Researcher: The target is the ParB/Sulfiredoxin domain-containing protein from Erysipelotrichaceae, and the binder is a nanobody. Both are numbered sequentially along the chains shown.

Target sequence: MINKKVHISKIHFTYVESEALIDSIAKRGVAIAVQVNMHDDYYECVDGNKRLTACKILSLQDKKFEMVPVMIMNDYSKAGSAFWGNTQNKH

Starting nanobody sequence: QVQLVESGGGVVQAGGSLRLSCAASGSSVKDYPIAWYRQAPGNVRRLVAAIPLDDGDPNYEDSVRGRFTISRDNAENTVSLQMNSLKPEDTAIYYCNVISISSRTKRFSQSWGQGTQVTVSS

The two are predicted to dock like this:
């Protein structure tokens, strides 16, 4: 399990607002990394649409929210991305 | 206390253009991130376009990128949304919005205008 920060422009997600979560992230940051699948040139949100939406809104005032902590759930990229994606799971 | 008044809505044929304006009073538009949201019938209000507090690049929803342009006019204390190549799915009530996070308390807050109707007919 590898956590890293990724610029939100590289993450595809569904817009889902939660005012309570926006307020919480404004106060404490993103406590739980957003789960993503890595593709050749973008990340796909698996879990964390509300957190990503909150980061997008908060980044309008403070650019630090543009960098989102993510956990990469796959890494099957043929472009030679990070090593953790070489774990074989045939499902 | 920021007060926001939207204008420029109306009925337009598909492929047409409209320019929405948001006039602010009680504060300067340069002091806040300003956003346009829209709410289509039966849907939740969603972010369409926003100008960050700094002079960073505007943000756009994917479905409007390349067609809509948000701009700020600090001298007139307004924010505008130029909407080109309009489609029936752009039909919605459009809202101007000010976003604020207190630097001391980190409290998130929003101020909304009353909205302006945009109707795109085929």
């Amino acid at each position: 399990m590898i956590n890293k920060k990724v610029h939100i422009s590289k993450i595809h997600f569904t817009y889902v607002e939660s005012e309570a979560l926006i307020d919480s992230i404004a106060k404490r940051g993103v406590a739980i990394a957003v789960q993503v699948n890595m593709h050749d040139d973008y990340y796909e949100c698996v879990d964390g649409n509300k957190r990503l939406t909150a980061c997008k809104i908060l980044s309008l005032q403070d650019k630090k929210f543009e960098m989102v902590p993510v956990m990469i759930m796959n890494d099957y990229s043929k472009a030679g991305s990070a090593f953790w994606g070489n774990t074989q799971n045939k499902h | 206390q920021v007060q926001l008044v939207e204008s420029g809505g109306g009925v337009v044929q598909a492929g047409g253009s409209l320019r929405l304006s948001c006039a602010a009073s009680g504060s300067s538009v340069k002091d806040y991130p300003i956003a346009w949201y829209r709410q289509a019938p039966g849907n939740v209000r969603r972010l369409v376009a926003a100008i960050p507090l700094d002079d960073g690049d505007p943000n756009y929803e994917d479905s409007v990128r390349g067609r809509f342009t948000i701009s700020r006019d600090n001298a007139e204390n307004t924010v505008s949304l130029q909407m080109n190549s309009l489609k029936p799915e752009d039909t919605a009530i459009y809202y101007c919005n000010v976003i604020s996070i207190s630097s001391r308390t980190k409290r998130f807050s929003q101020s909304w205008g009353q909205g302006t109707q945009v109707t795109v007919s085929s």

The structures and every change in binding discussed here come from computer prediction, not from laboratory measurement. Take Pro33Asn/Arg107His first, one mutation in CDR1 and one in CDR3. How does that variant compare with the starting design?

Modeller: It is computed to be unfavorable, so the starting design remains the baseline. There, the binder's Pro33 packs against the target's Leu60 and Gln61, while Arg107 only grazes the target's Asp23. The variant has no reliably predicted placement, so its new contacts can't be read. Asparagine is more polar than proline, which probably suits the Leu60 side of that patch less well, but the two mutations were made together and the blame can't be divided.

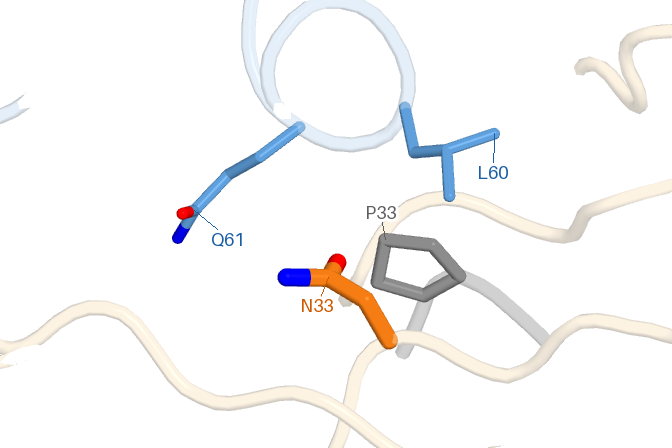
Pro33Asn at the target's Leu60 and Gln61, with the old side chain in gray, the new one in orange and the target's residues in blue. The close-ups each come from a single predicted structure, whose polar contacts are dashed; the discussion ignores those that don't recur across predictions.

Researcher: Next is Ala50Gly alone, in CDR2. What does removing that methyl group do?

Modeller: Predicted binding is essentially unchanged, and the baseline stays as it was. Ala50 packs on the target's Leu60; Gly50 makes only marginal contact with it. Elsewhere, the binder's Ile101 gains packing on Ala26 and Phe108 on Leu58, while Tyr37 loses its hydrogen bond to Glu17. These small gains and losses may roughly cancel.

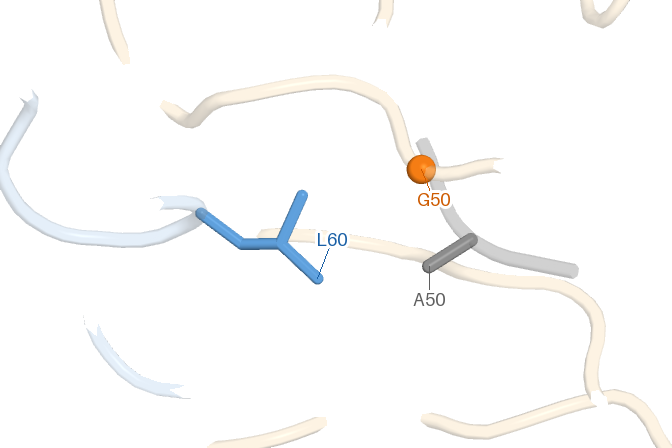
Ala50Gly beside the target's Leu60.

Researcher: Gly56Pro/Ser100Asp pairs a CDR2 mutation with a CDR3 one. Where does it land?

Modeller: Predicted binding is weaker, and the baseline is kept. Both original residues sit at the margin of the interface: Gly56 lightly touches the target's Lys63, and Ser100 lightly touches Gln61. With the replacements, the model no longer settles on a dependable arrangement. Proline is more rigid than glycine and aspartate adds a charge, so either could disturb its loop, but nothing here separates them.

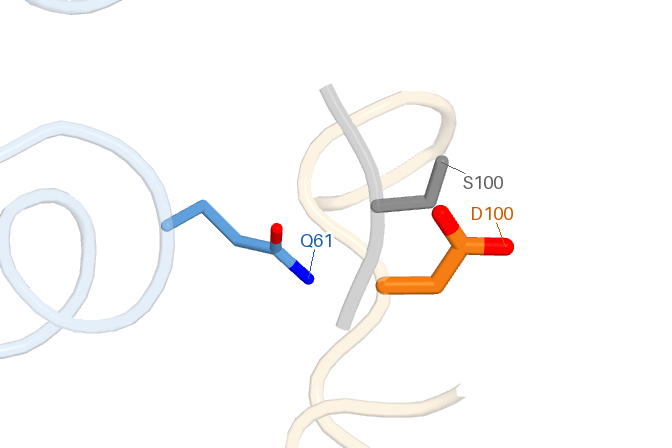
Ser100Asp near the target's Gln61.

Researcher: Lys106Ser/Phe108His changes two nearby CDR3 residues. What is the result?

Modeller: This variant is predicted to be damaging, and the baseline doesn't move. Phe108 packs among the target's Glu19, Ile22, Asp23 and Ile57, and its backbone hydrogen-bonds to Asp23. Lys106 packs on Lys27. No trustworthy pose emerges for the replacements. Histidine is smaller and more polar than phenylalanine, a likely poorer match for the isoleucines, though the loss of Lys106 may contribute too.

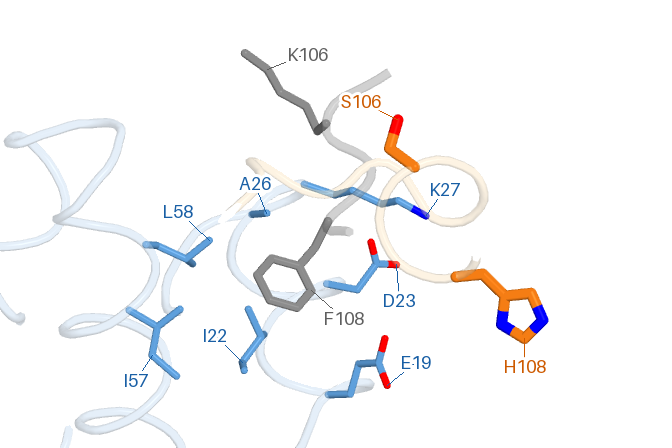
Phe108His and Lys106Ser laid onto the earlier design's pose, near the target's Glu19, Ile22, Asp23, Ala26, Lys27, Ile57 and Leu58.

Researcher: Asn59Trp/Ile99Gln puts a large aromatic in CDR2 and a polar side chain in CDR3. What happens?

Modeller: The pair is computed to be favorable and becomes the new baseline. Asn59 had only slight contact with the target's Lys56 and Leu60, whereas Trp59 packs on Lys56. Ile99 packed on Ile57; the side chain of Gln99 instead hydrogen-bonds to the backbone of Ile57, while the residue also packs on Leu60 and makes a backbone hydrogen bond to Gln61. Phe108 gains packing on Leu58, and Leu47 gains a backbone hydrogen bond to Tyr15. Less helpfully, Arg107 now sits near the like-charged Lys27. The larger aromatic surface and the new polar contacts plausibly both help, but their shares are unknown.

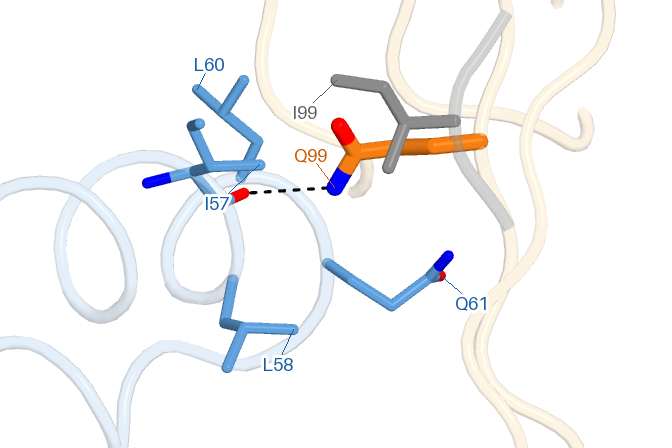
Ile99Gln near the target's Ile57, Leu58, Leu60 and Gln61.

Researcher: On that baseline, consider Pro33Arg/Ala50Val/Thr105Asn, spread across all three CDRs. How does it fare?

Modeller: Predicted binding is much weaker, and the baseline is retained. Pro33 and Ala50 both pack on the target's Leu60, with Pro33 also on Gln61; Thr105 only skims Lys27. The prediction gives no firm position for the three new residues. A long charged side chain at 33 and extra bulk at 50 are both plausible problems beside Leu60, but the triple change hides which matters.

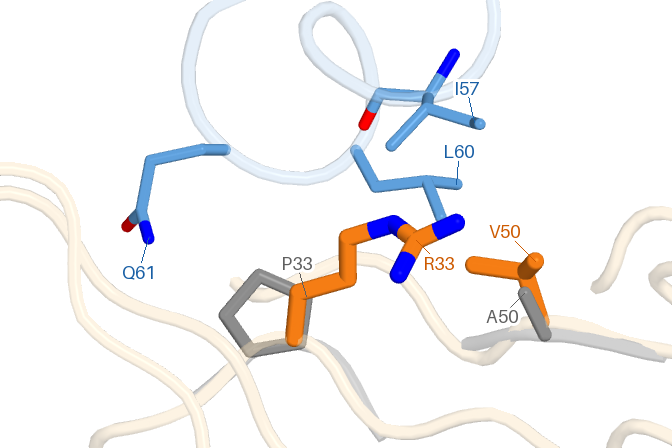
Pro33Arg and Ala50Val laid onto the earlier design's pose, near the target's Ile57, Leu60 and Gln61.

Researcher: Ala50Gly comes up again, now alongside Trp59 and Gln99. Is the answer the same?

Modeller: No, here it is predicted to be advantageous, and Gly50 joins the baseline. The local change is familiar: packing on the target's Leu60 shrinks to a light touch. Gln99 also loses its packing on Leu60 and its backbone hydrogen bond to Gln61. The listed contacts therefore don't explain the gain. What the comparison does show is that the same mutation can count differently once its neighbors have changed.

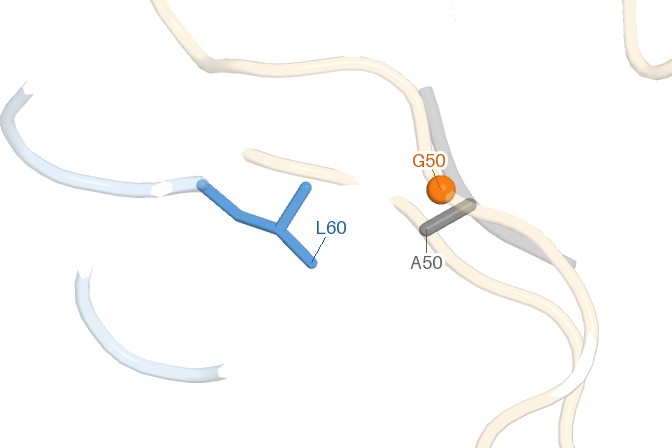
Ala50Gly beside the target's Leu60, in the design carrying Trp59 and Gln99.

Researcher: Thr105Ser is a small, single change in CDR3. Does it register?

Modeller: It is predicted to be tolerated, with no meaningful shift, so the baseline keeps Thr105. Either residue only brushes the target's Lys27. Both are small and carry a hydroxyl group, so a near-neutral result is unsurprising.

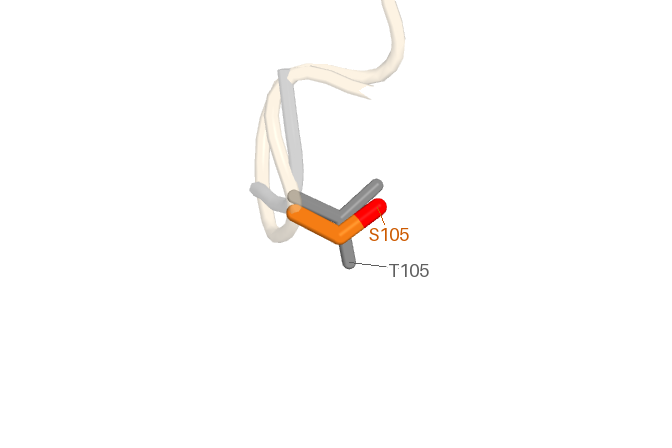
Thr105Ser, with no target residue close enough to be drawn.

Researcher: Pro52Glu/Lys106Glu introduces two acidic residues, in CDR2 and CDR3. What is the outcome?

Modeller: The variant is predicted to be severely damaging, and the baseline stands. Pro52 packs on the target's Leu60, and Lys106 packs on Lys27. Neither glutamate is placed with confidence. A charged side chain probably suits the greasy Leu60 poorly. At 106, a negative charge near Lys27 might have looked attractive, but the combined result gives it no support and can't judge it alone.

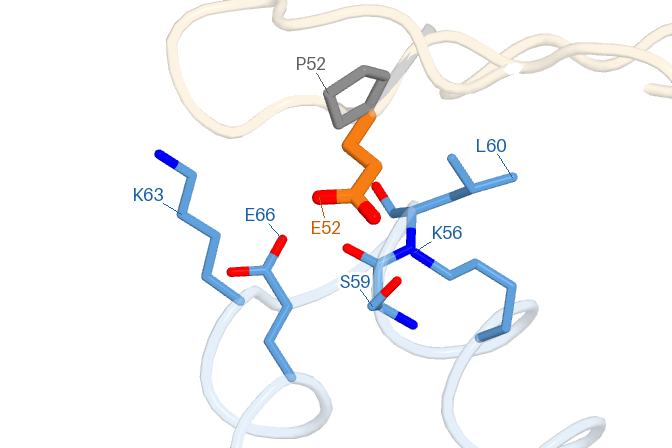
Pro52Glu laid onto the earlier design's pose, near the target's Lys56, Ser59, Leu60, Lys63 and Glu66.

Researcher: Pro58Leu is a lone mutation in CDR2. What does the prediction say?

Modeller: It is computed to be unfavorable, and Pro58 is kept. Neither proline nor leucine has a steady contact with the target here. The visible difference is nearby: the binder's Asp54 loses its salt bridge with the target's Lys63. That lost charge pairing may account for the weaker prediction, an indirect effect of a residue outside the contact surface.

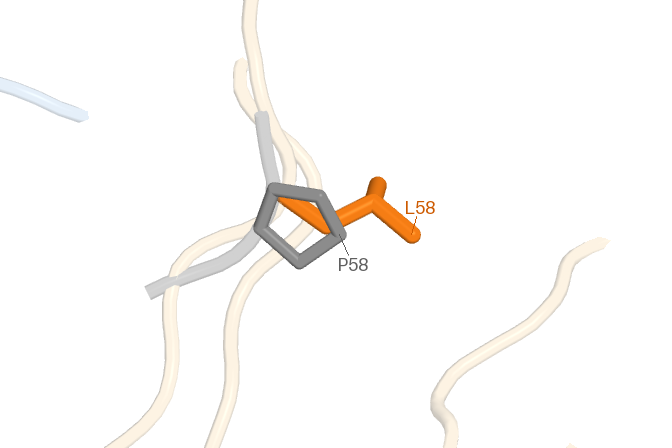
Pro58Leu, with no target residue close enough to be drawn.

Researcher: Pro52Ile/Gln110Arg changes CDR2 to a greasier side chain and CDR3 to a positive one. How does that compare?

Modeller: Predicted binding is stronger, and both mutations carry forward. Pro52 packed on the target's Leu60; Ile52 packs on Leu60 and Lys63. Gln110 had no steady contact, whereas Arg110 forms salt bridges with Glu17 and Glu19. Asp54 loses its salt bridge with Lys63 and sits near the like-charged Asp62, but Asp55 picks up a salt bridge with Lys63. Ile101 also gains packing on Ala26. Opposite charges at 110 offer a natural reason for the improvement, though Ile52 may share in it.

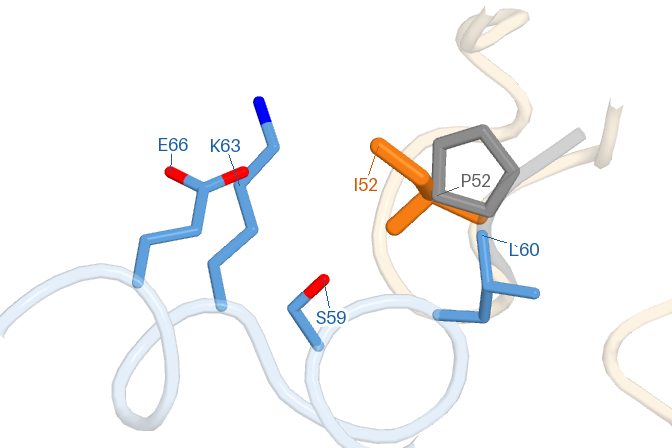
Pro52Ile near the target's Ser59, Leu60, Lys63 and Glu66.

Researcher: Now Thr105Trp/Phe108Ser, both in CDR3. What follows from moving the aromatic?

Modeller: This is predicted to be highly damaging, and the baseline is unchanged. Phe108 packs on the target's Ile22, Ile57 and Leu58, with a backbone hydrogen bond to Asp23. Ser108 merely grazes Ile22 and Asp23, and Trp105 finds no steady contact to compensate. Lys106 also loses its packing on Lys27. Serine is probably too small and polar to replace phenylalanine's greasy surface.

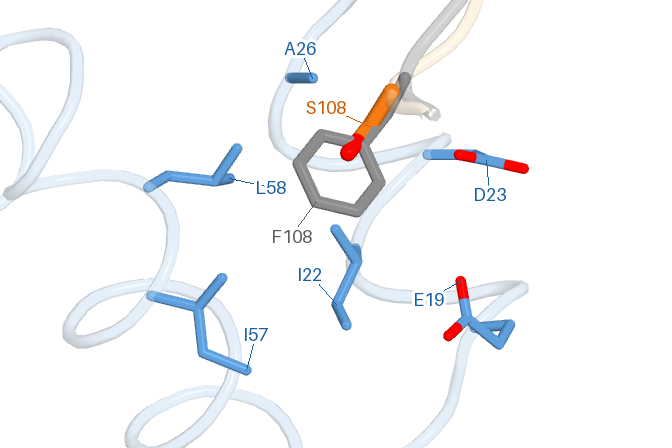
Phe108Ser near the target's Glu19, Ile22, Asp23, Ala26, Ile57 and Leu58.

Researcher: Ile34Phe/Asp57Glu/Ser102Asp touches CDR1, CDR2 and CDR3 together. Where does it come out?

Modeller: The triple change is computed to be favorable and forms the new baseline. The contacts don't say why. Neither the old nor the new residues at 34 and 102 touch the target steadily, and Glu57 gives up the salt bridge that Asp57 made with the target's Lys63. Leu47 loses packing on Lys56, and Ile52 loses packing on Leu60. No single mutation can be credited.

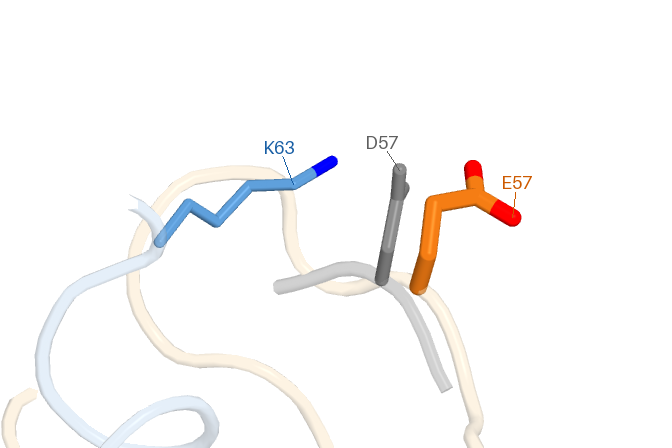
Asp57Glu near the target's Lys63.

Researcher: Gly50Leu/Leu53Val changes two CDR2 positions. What does it do?

Modeller: Predicted binding is far weaker, and the baseline remains in place. Gly50 sits lightly against the target's Leu60. Leu53 packs on Gln61 and shares a backbone-to-backbone hydrogen bond with Leu60. The variant's interface can't be modelled with confidence. Leucine's bulk at 50 is a plausible source of trouble, but the shorter valine at 53 could also contribute.

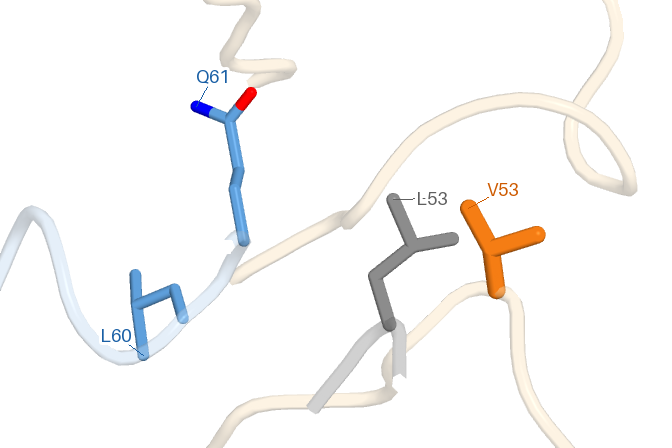
Leu53Val near the target's Leu60 and Gln61.

Researcher: And Ser100Leu/Arg110Ala, in CDR3?

Modeller: It is predicted to be strongly damaging, so Ser100 and Arg110 stay. Arg110 forms salt bridges with the target's Glu17 and Glu19, which an uncharged alanine cannot make. Ser100 has slight contact with Gln61. The new side chains have no secure modelled position. Losing the positive charge is a likely cost, although greasy Leu100 may add to it.

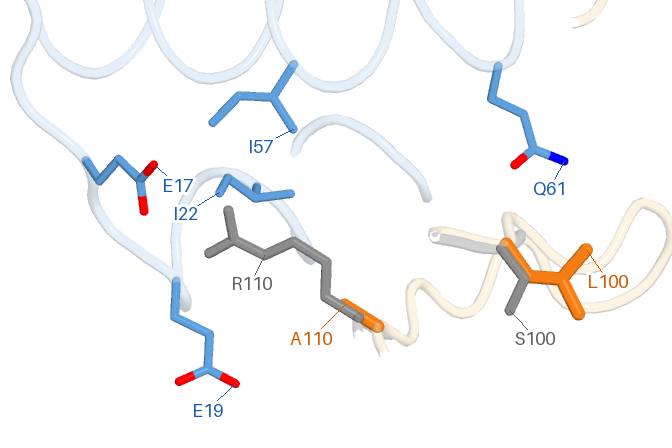
Arg110Ala and Ser100Leu near the target's Glu17, Glu19, Ile22, Ile57 and Gln61.

Researcher: Thr105Leu/Phe108Tyr keeps an aromatic ring at 108. Is that enough?

Modeller: Predicted binding is weaker, and the baseline holds. Tyr108 still packs on the target's Ile22, Asp23, Ala26 and Leu58, but loses Phe108's packing on Ile57 and its backbone hydrogen bond to Asp23. Leu105 has no steady contact. Tyrosine's added polarity may fit this largely greasy site less well, with Leu105 a possible contributor.

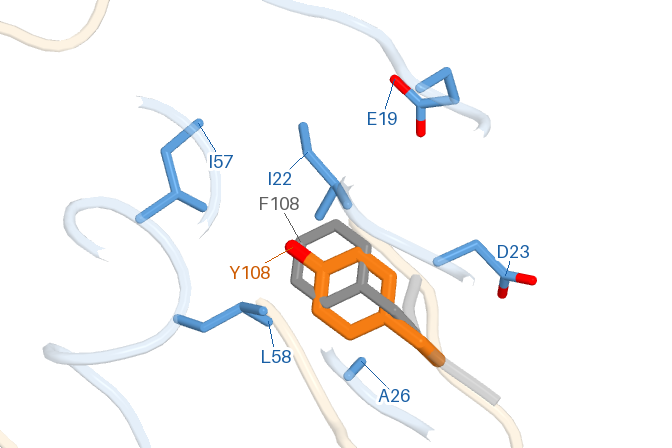
Phe108Tyr near the target's Glu19, Ile22, Asp23, Ala26, Ile57 and Leu58.

Researcher: Which design is the overall best, and what does it carry?

Modeller: It is the baseline formed by Ile34Phe/Asp57Glu/Ser102Asp, which also carries Ala50Gly, Pro52Ile, Asn59Trp, Ile99Gln and Gln110Arg. Its predicted binding is far stronger than the starting design's.

Final nanobody sequence: QVQLVESGGGVVQAGGSLRLSCAASGSSVKDYPFAWYRQAPGNVRRLVAGIILDDGEPWYEDSVRGRFTISRDNAENTVSLQMNSLKPEDTAIYYCNVQSIDSRTKRFSRSWGQGTQVTVSS

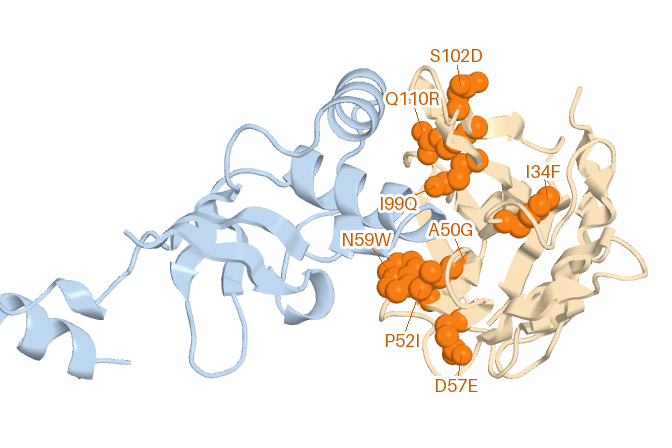
The whole final complex, with the target in pale blue, the binder in pale orange and the side chains that differ from the start as orange spheres.

Researcher: What, then, does this target want from a binder?

Modeller: The predictions favor a greasy aromatic at binder position 108, set against the target's Ile22, Ile57 and Leu58. Phenylalanine stays, while histidine, serine and tyrosine all appear in weaker variants, each alongside another mutation. Around the target's Leu60, they favor Pro33, a greasy residue at 52 and very little bulk at 50. Glycine at 50 is neutral or helpful depending on its surroundings; valine and leucine occur only in much weaker combinations. Leu53 is also worth keeping for its contacts with Leu60 and Gln61.

Charge matters at the edges. Arginine at 110 suits the target's Glu17 and Glu19, and acidic residues at 54 and 55 suit Lys63. Trp59 against Lys56 and Gln99 against the backbone of Ile57 are promising, though they were only tested together. Lys106 is best left alone, since both of its replacements sit in weaker variants.

The predictions advise against acid at 52, and against assuming that residues without contacts are free to change: Pro58Leu alone weakens predicted binding. Position 105 accepts serine, but its larger replacements have appeared only in losing combinations, so their own effects remain open.